# Shaping a helical minibinder against a YozE SAM-like domain

The starting design was a three-helix minibinder of 94 residues, set against the helical face of a YozE SAM-like domain-containing protein from Bacillota. All structures and binding outcomes here were computed, and none was measured.

Target sequence: MKFKQWLQIGIGKRDLRFDEFYEFAMADVTYPWKKSFDKQVAHLMIHGCEKEYLEILRDAYFEYLTVWL

Starting design: NEEEEEEIEKVKEKLKKFMKGMKDVDKEIEEIRKKGEQSGEDPEEIAKKISKTLIQKFLKYLEKLMKKFKKKGNKEAEKKIKKIKDRLKEELND

This is the structural model for those sequences.
């Protein structure tokens, strides 16, 4: 299961900040869903996104890794 | 298998608690961001430093958990945590 998919199916079921991030990233047609964590972080920084979104991406991505258990 | 699944669920909860404990790391990340922005560093290079810092701290925690499960004799949990660790090591080297 990919990161984007994991966020989508979890709407309303996890940390609500993840839902906010998902909506934000879906509204950005250029969001690099398929790229590595560092590339997604770079995208947020290049586009001047608030530091709060970096914190949400971090928390969501590392929680997503537990799917692989 | 039922005991192994219960142990895996405990691992998931420990990882979530570790993620919450990373709030002290938020200050370190903000320092990396601020220093890079003040010196005109390429945002992609700043992002690499931030992601490496986060991955390295997470890897240290995963190694700790692997040793714990090795002592408990739970080879399935140890193996699964190793897969996550190896995946993150690949990102660290990219």
């Amino acid at each position: 299961m990919k990161f984007k998919q994991w966020l989508q199916i979890g709407i309303g079921k996890r940390d609500l900040r993840f839902d906010e991030f998902y909506e934000f990233a879906m509204a950005d047609v250029t969001y690099p869903w398929k790229k590595s964590f560092d590339k997604q972080v770079a995208h947020l920084m290049i586009h001047g996104c608030e530091k709060e979104y970096l914190e949400i991406l971090r928390d969501a991505y590392f929680e997503y890794l537990t799917v692989w258990l | 298998n039922e005991e192994e699944e219960e142990e895996i669920e405990k691992v998931k909860e420990k990882l979530k608690k570790f993620m919450k404990g990373m709030k002290d790391v938020d200050k370190e990340i903000e320092e990396i961001r601020k220093k890079g922005e003040q010196s005109g560093e390429d945002p992609e290079e700043i992002a690499k430093k931030i992601s490496k810092t986060l991955i390295q701290k997470f890897l240290k925690y995963l190694e700790k958990l692997m040793k714990k499960f090795k002592k408990k004799g739970n080879k399935e949990a140890e193996k699964k945590i190793k897969k996550i660790k190896d995946r993150l090591k690949e990102e660290l080297n990219d």

Binder helix 1 reached the target's Phe62, Thr66 and Leu69, helix 2 covered its Phe37, Val41 and Met45, and helix 3 met its Tyr61, Leu65 and Trp68. Each design was compared with the best so far, called the working design.

## 1. Met19Leu and Ile55Tyr

No effect on affinity was expected from Met19Leu with Ile55Tyr. In helix 1, Leu19 kept methionine's contact with target Phe62 and added Glu63. In helix 2, Tyr55 packed against target Phe37 and Phe62, where isoleucine had only grazed Phe62. Lost contacts with target Thr66 and Met45 may have offset these gains. Neither mutation was kept.

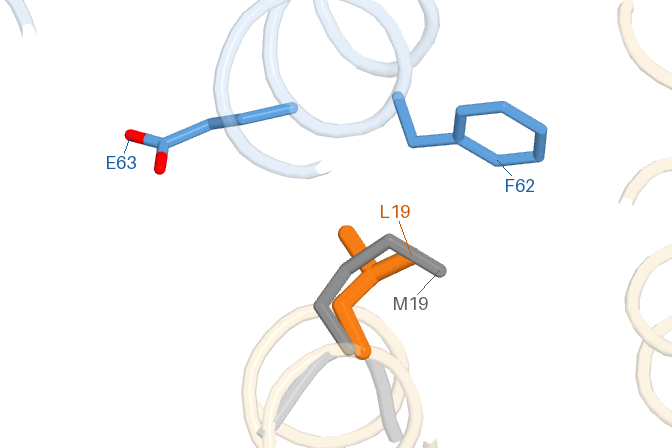
Met19Leu near target Phe62 and Glu63, with the old side chain gray, the new one orange and target residues blue. Here and below, any dashes link polar atoms that lie close in one sampled model; a bond that most other predictions lack is treated as absent in the text.

## 2. Ile50Val and Ile84Val

The modeled complex suggested that Ile50Val with Ile84Val loosened binding. Each side chain lost a carbon: Val50 in helix 2 kept target Met45 but lost Leu54, while Val84 in helix 3 kept target Leu69 but lost Leu65. Thinner hydrophobic packing was a plausible cause, though neither mutation could be singled out. The pair was dropped.

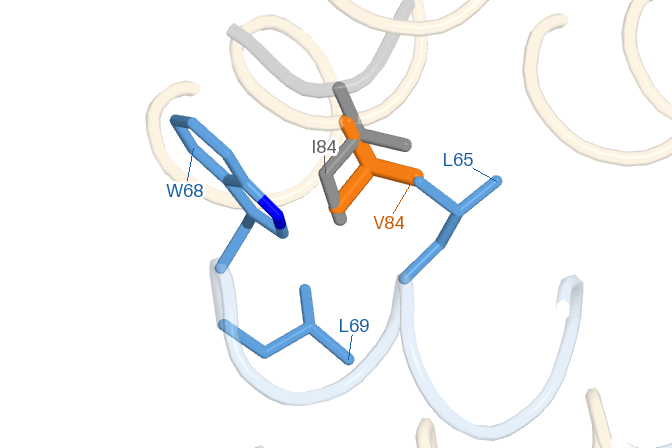
Ile84Val beside target Leu65, Trp68 and Leu69.

## 3. Glu91Pro

Weaker binding was computed for Glu91Pro. The helix 3 glutamate had hydrogen-bonded to target Tyr61, whereas proline only brushed target Ser36. Proline cannot make that bond and tends to disrupt helices, and either could have mattered. Glu91 stayed.

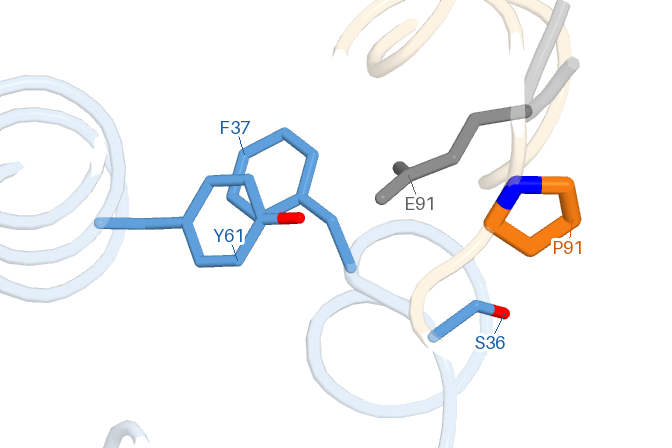
Glu91Pro near target Ser36, Phe37 and Tyr61.

## 4. Ala47Phe and Phe58Ile

The predicted effect of Ala47Phe with Phe58Ile on affinity was beneficial. Both lay in helix 2. Alanine had touched target Val41 and Ala42, and the larger ring also reached Asp38 and Met45. Ile58 gave up phenylalanine's contact with target Phe62.

The binder shifted, with Leu15 and Lys16 leaving target Thr66 and Glu63 for Phe62. Fuller coverage of a hydrophobic patch may have helped, but the mutations shared the credit. This became the working design.

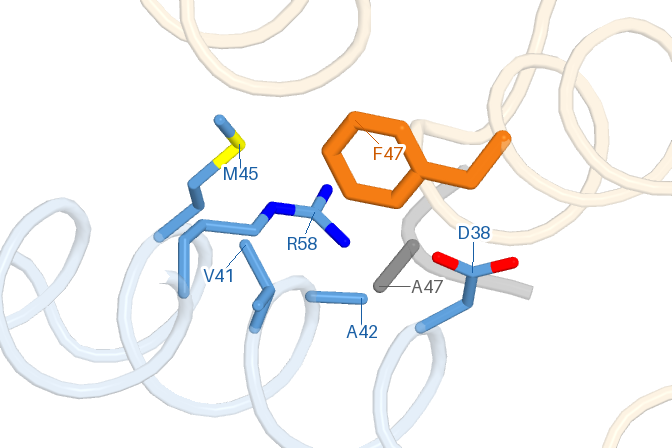
Ala47Phe near target Asp38, Val41, Ala42 and Met45, with the old binder laid onto the new pose.

## 5. Leu54Trp

Modeling suggested that Leu54Trp greatly loosened binding, and no reliable pose emerged. Since the shift, binder Leu54 in helix 2 had made no stable target contact, so lost contacts did not explain the result. The mutation was set aside.

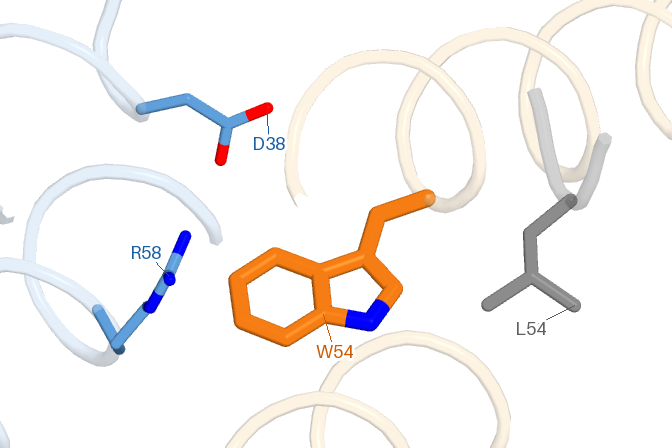
Leu54Trp near target Asp38 and Arg58, laid onto the earlier pose.

## 6. Ile8Met and Glu91Ser

Much weaker binding was computed for Ile8Met with Glu91Ser, and the placement was uncertain. Ile8 in helix 1 had rested on target Leu69. Glu91 had packed against target Ser36, Phe37 and Tyr61 and hydrogen-bonded to the backbone of Phe37 and Asp38. Serine may have been too short for that role, although methionine could also have contributed. Both were dropped.

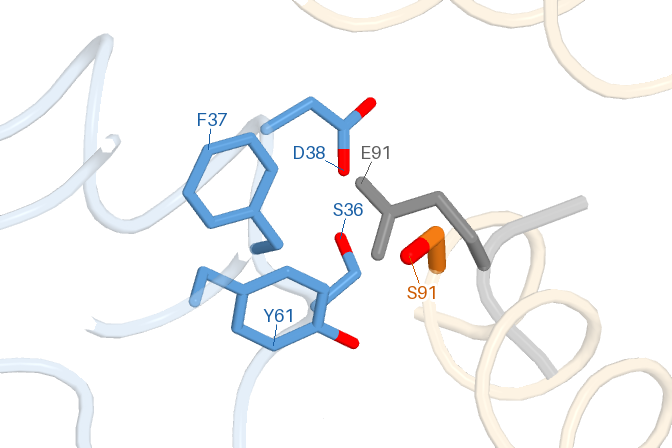
Glu91Ser near target Ser36, Phe37, Asp38 and Tyr61.

## 7. Glu30Asp and Arg33Leu

The expected effect of Glu30Asp with Arg33Leu on affinity was strongly detrimental, leaving no trustworthy pose. In helix 1, Glu30 had lain against target Met45 and Leu54, and Arg33 had hydrogen-bonded to the Met45 backbone. Aspartate has less reach and leucine's side chain cannot hydrogen-bond, but their effects could not be separated. Neither was kept.

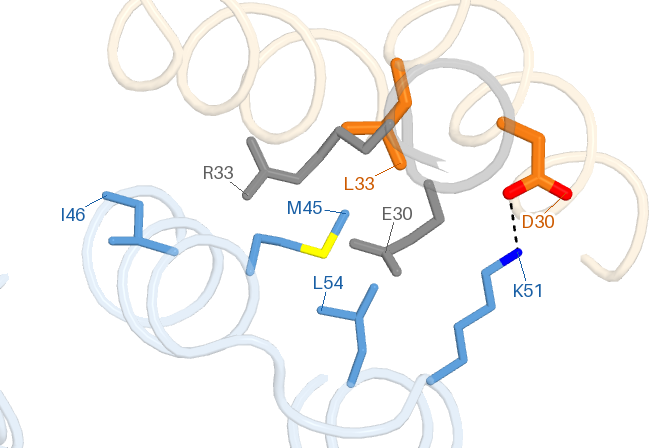
Glu30Asp and Arg33Leu near target Met45, Ile46, Lys51 and Leu54.

## 8. Ile84Val

The model suggested that Ile84Val alone tightened binding. Isoleucine had touched target Trp68 and Leu69, while valine kept only Leu69, and binder Arg33 lost its backbone hydrogen bond. These losses did not explain the gain. The mutation was carried forward, with a different outcome from design 2, where it had another pose and a partner mutation.

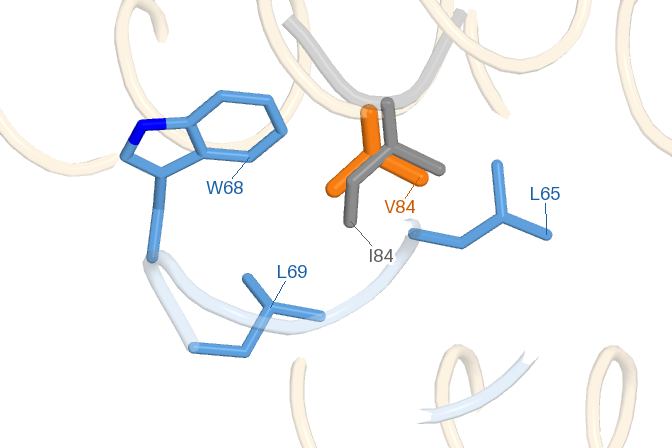
Ile84Val near target Leu65, Trp68 and Leu69.

## 9. Asp26Glu

Tighter binding was computed for Asp26Glu. This helix 1 residue kept its salt bridge to target Arg58 and its contact with Met45, and now also reached Val41 and Leu54. The extra methylene probably let it cover hydrophobic surface while still pairing its charge. Binder Phe18 and Met19 gained target Phe37, although binder Lys23 lost a salt bridge to target Asp59. Glu26 joined the working design.

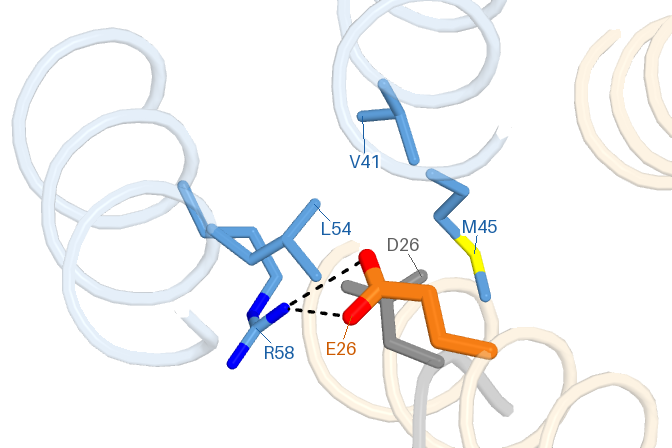
Asp26Glu among target Val41, Met45, Leu54 and Arg58.

## 10. Ile81Lys

The predicted effect of Ile81Lys on affinity was severely detrimental, with no dependable pose. Ile81 in helix 3 had only skimmed target Leu69, so interface contacts explained little. A charge here may have disturbed the binder's own packing. Isoleucine stayed.

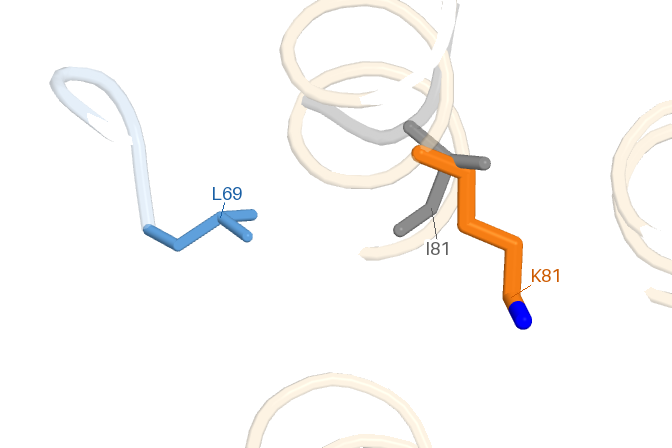
Ile81Lys near target Leu69, laid onto the earlier pose.

## 11. Met19Leu and Glu91Gln

The modeling suggested that Met19Leu with Glu91Gln loosened binding sharply, leaving the pose unresolved. Met19 had lain against target Phe37, Arg58, Tyr61 and Phe62, which branched leucine might fit differently in this pose. Glu91 had hydrogen-bonded to target Tyr61 and the Phe37 backbone. Glutamine would ease repulsion from target Asp38 but accept hydrogen bonds less strongly. Either mutation could have been responsible, and both were dropped.

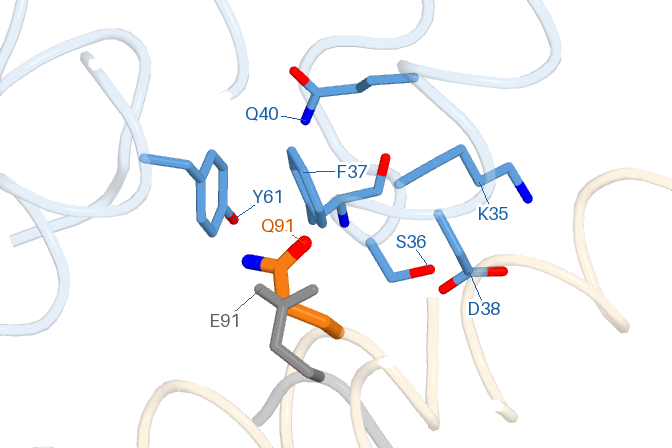
Glu91Gln near target Ser36, Phe37, Asp38 and Tyr61, laid onto the earlier pose.

## 12. Phe47Trp

Far weaker binding was computed for Phe47Trp, without a credible pose. Phenylalanine had sat against target Val41, Ala42 and Met45, and the larger indole probably exceeded the room there. Phe47 stayed.

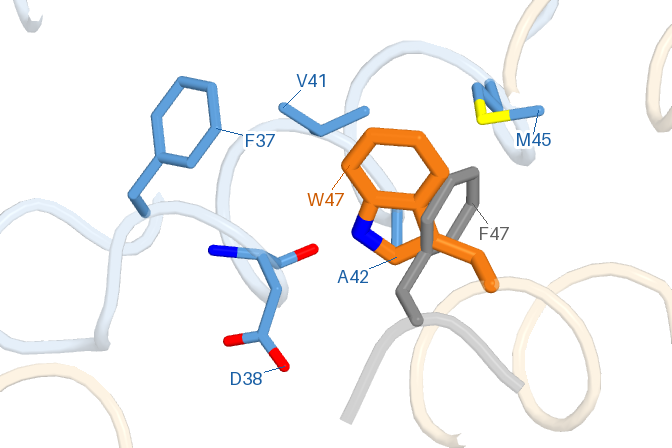
Phe47Trp beside target Val41, Ala42 and Met45.

## 13. Ile29Phe

Ile29Phe was expected to have essentially no effect on affinity. The helix 1 isoleucine had packed against target Met45, which phenylalanine scarcely reached. That contact seemed to matter little, and the mutation was not kept.

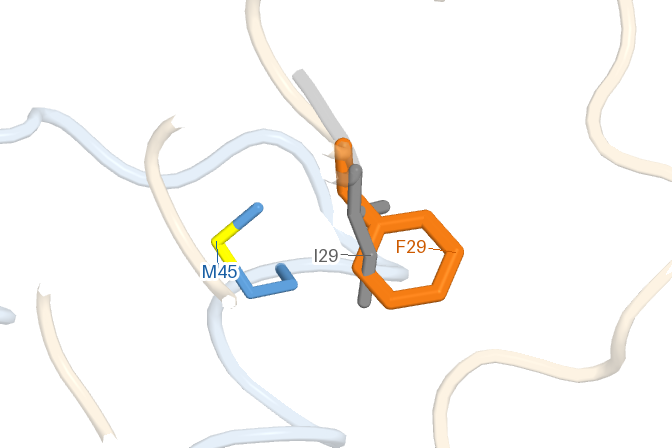
Ile29Phe near target Met45.

## 14. Met19Phe

The modeled complex suggested that Met19Phe left binding about the same. The ring preserved methionine's contacts with target Phe37, Arg58, Tyr61 and Phe62 and added Leu65. This largely aromatic patch apparently accommodated either side chain, and Met19 stayed.

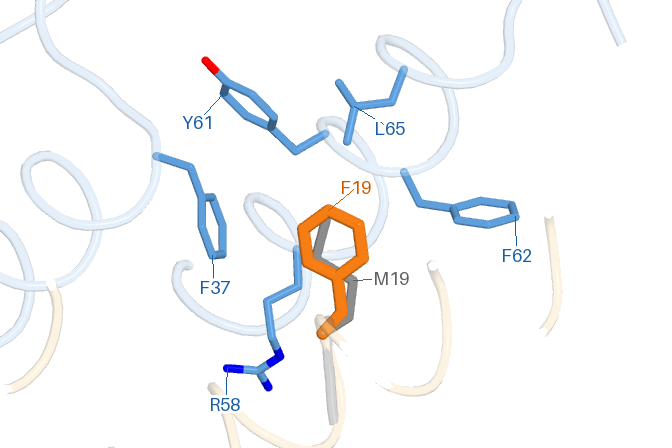
Met19Phe among target Phe37, Arg58, Tyr61, Phe62 and Leu65.

## 15. Leu15Ser and Lys83Pro

Much weaker binding was computed for Leu15Ser with Lys83Pro, and no pose was convincing. Leu15 in helix 1 had packed against target Phe62, and Lys83 against target Trp68. Small, polar serine would cover a ring poorly, and proline could bend helix 3, so either might have caused the loss. Both were dropped.

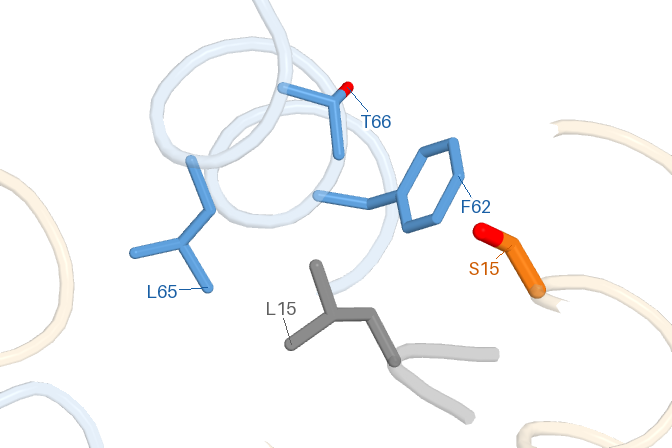
Leu15Ser near target Phe62, Leu65 and Thr66, laid onto the earlier pose.

## 16. Lys16Arg and Leu54Trp

The predicted effect of Lys16Arg with Leu54Trp on affinity was beneficial. Arg16 in helix 1 touched target Phe62 as lysine had, and its flat guanidinium group may have suited the ring. Trp54, like leucine, made no stable target contact, while binder Met22 gained target Val41.

Tryptophan had fared very badly in design 5, before Val84, Glu26 and Arg16 were present, so its effect apparently depended on context. Both mutations were kept, though neither could be credited alone.

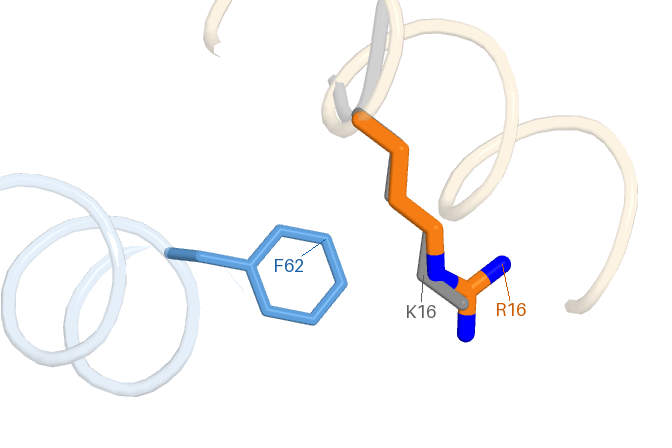
Lys16Arg beside target Phe62.

## The final design

Design 16 was the best overall, carrying Lys16Arg, Asp26Glu, Ala47Phe, Leu54Trp, Phe58Ile and Ile84Val. Its interface was modeled with confidence, and its predicted binding was far stronger than the starting design's.

Final sequence: NEEEEEEIEKVKEKLRKFMKGMKDVEKEIEEIRKKGEQSGEDPEEIFKKISKTWIQKILKYLEKLMKKFKKKGNKEAEKKIKKVKDRLKEELND

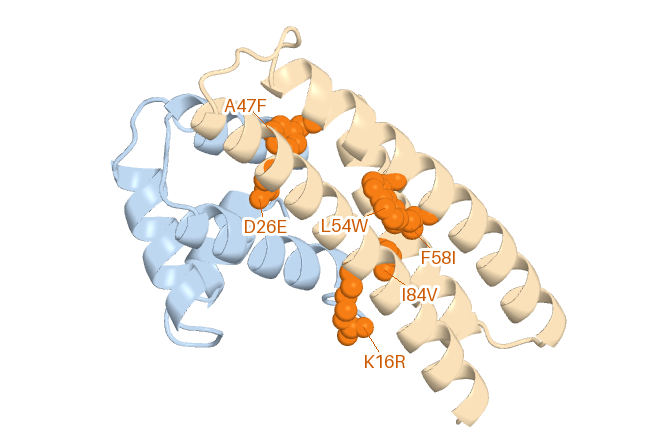
The final complex, with the target pale blue, the binder pale orange and side chains that differ from the start as orange spheres.

## What this target wants

The predictions favored hydrophobic side chains of well-matched size: phenylalanine at binder position 47 over target Val41, Ala42 and Met45, and valine at 84 beside target Trp68 and Leu69. Methionine or phenylalanine at 19 suited the target's Phe37, Tyr61 and Phe62, with binder Leu15 and Arg16 also covering Phe62.

Among polar residues, they favored glutamate at binder position 26, paired with target Arg58, and at 91, bonded to target Tyr61 and the Phe37 backbone. They disfavored tryptophan at 47, lysine at 81 and proline at 91, and every design that replaced Glu91 fared worse. Extra contacts alone did not ensure tighter predicted binding, and a mutation's value could change with the surrounding design.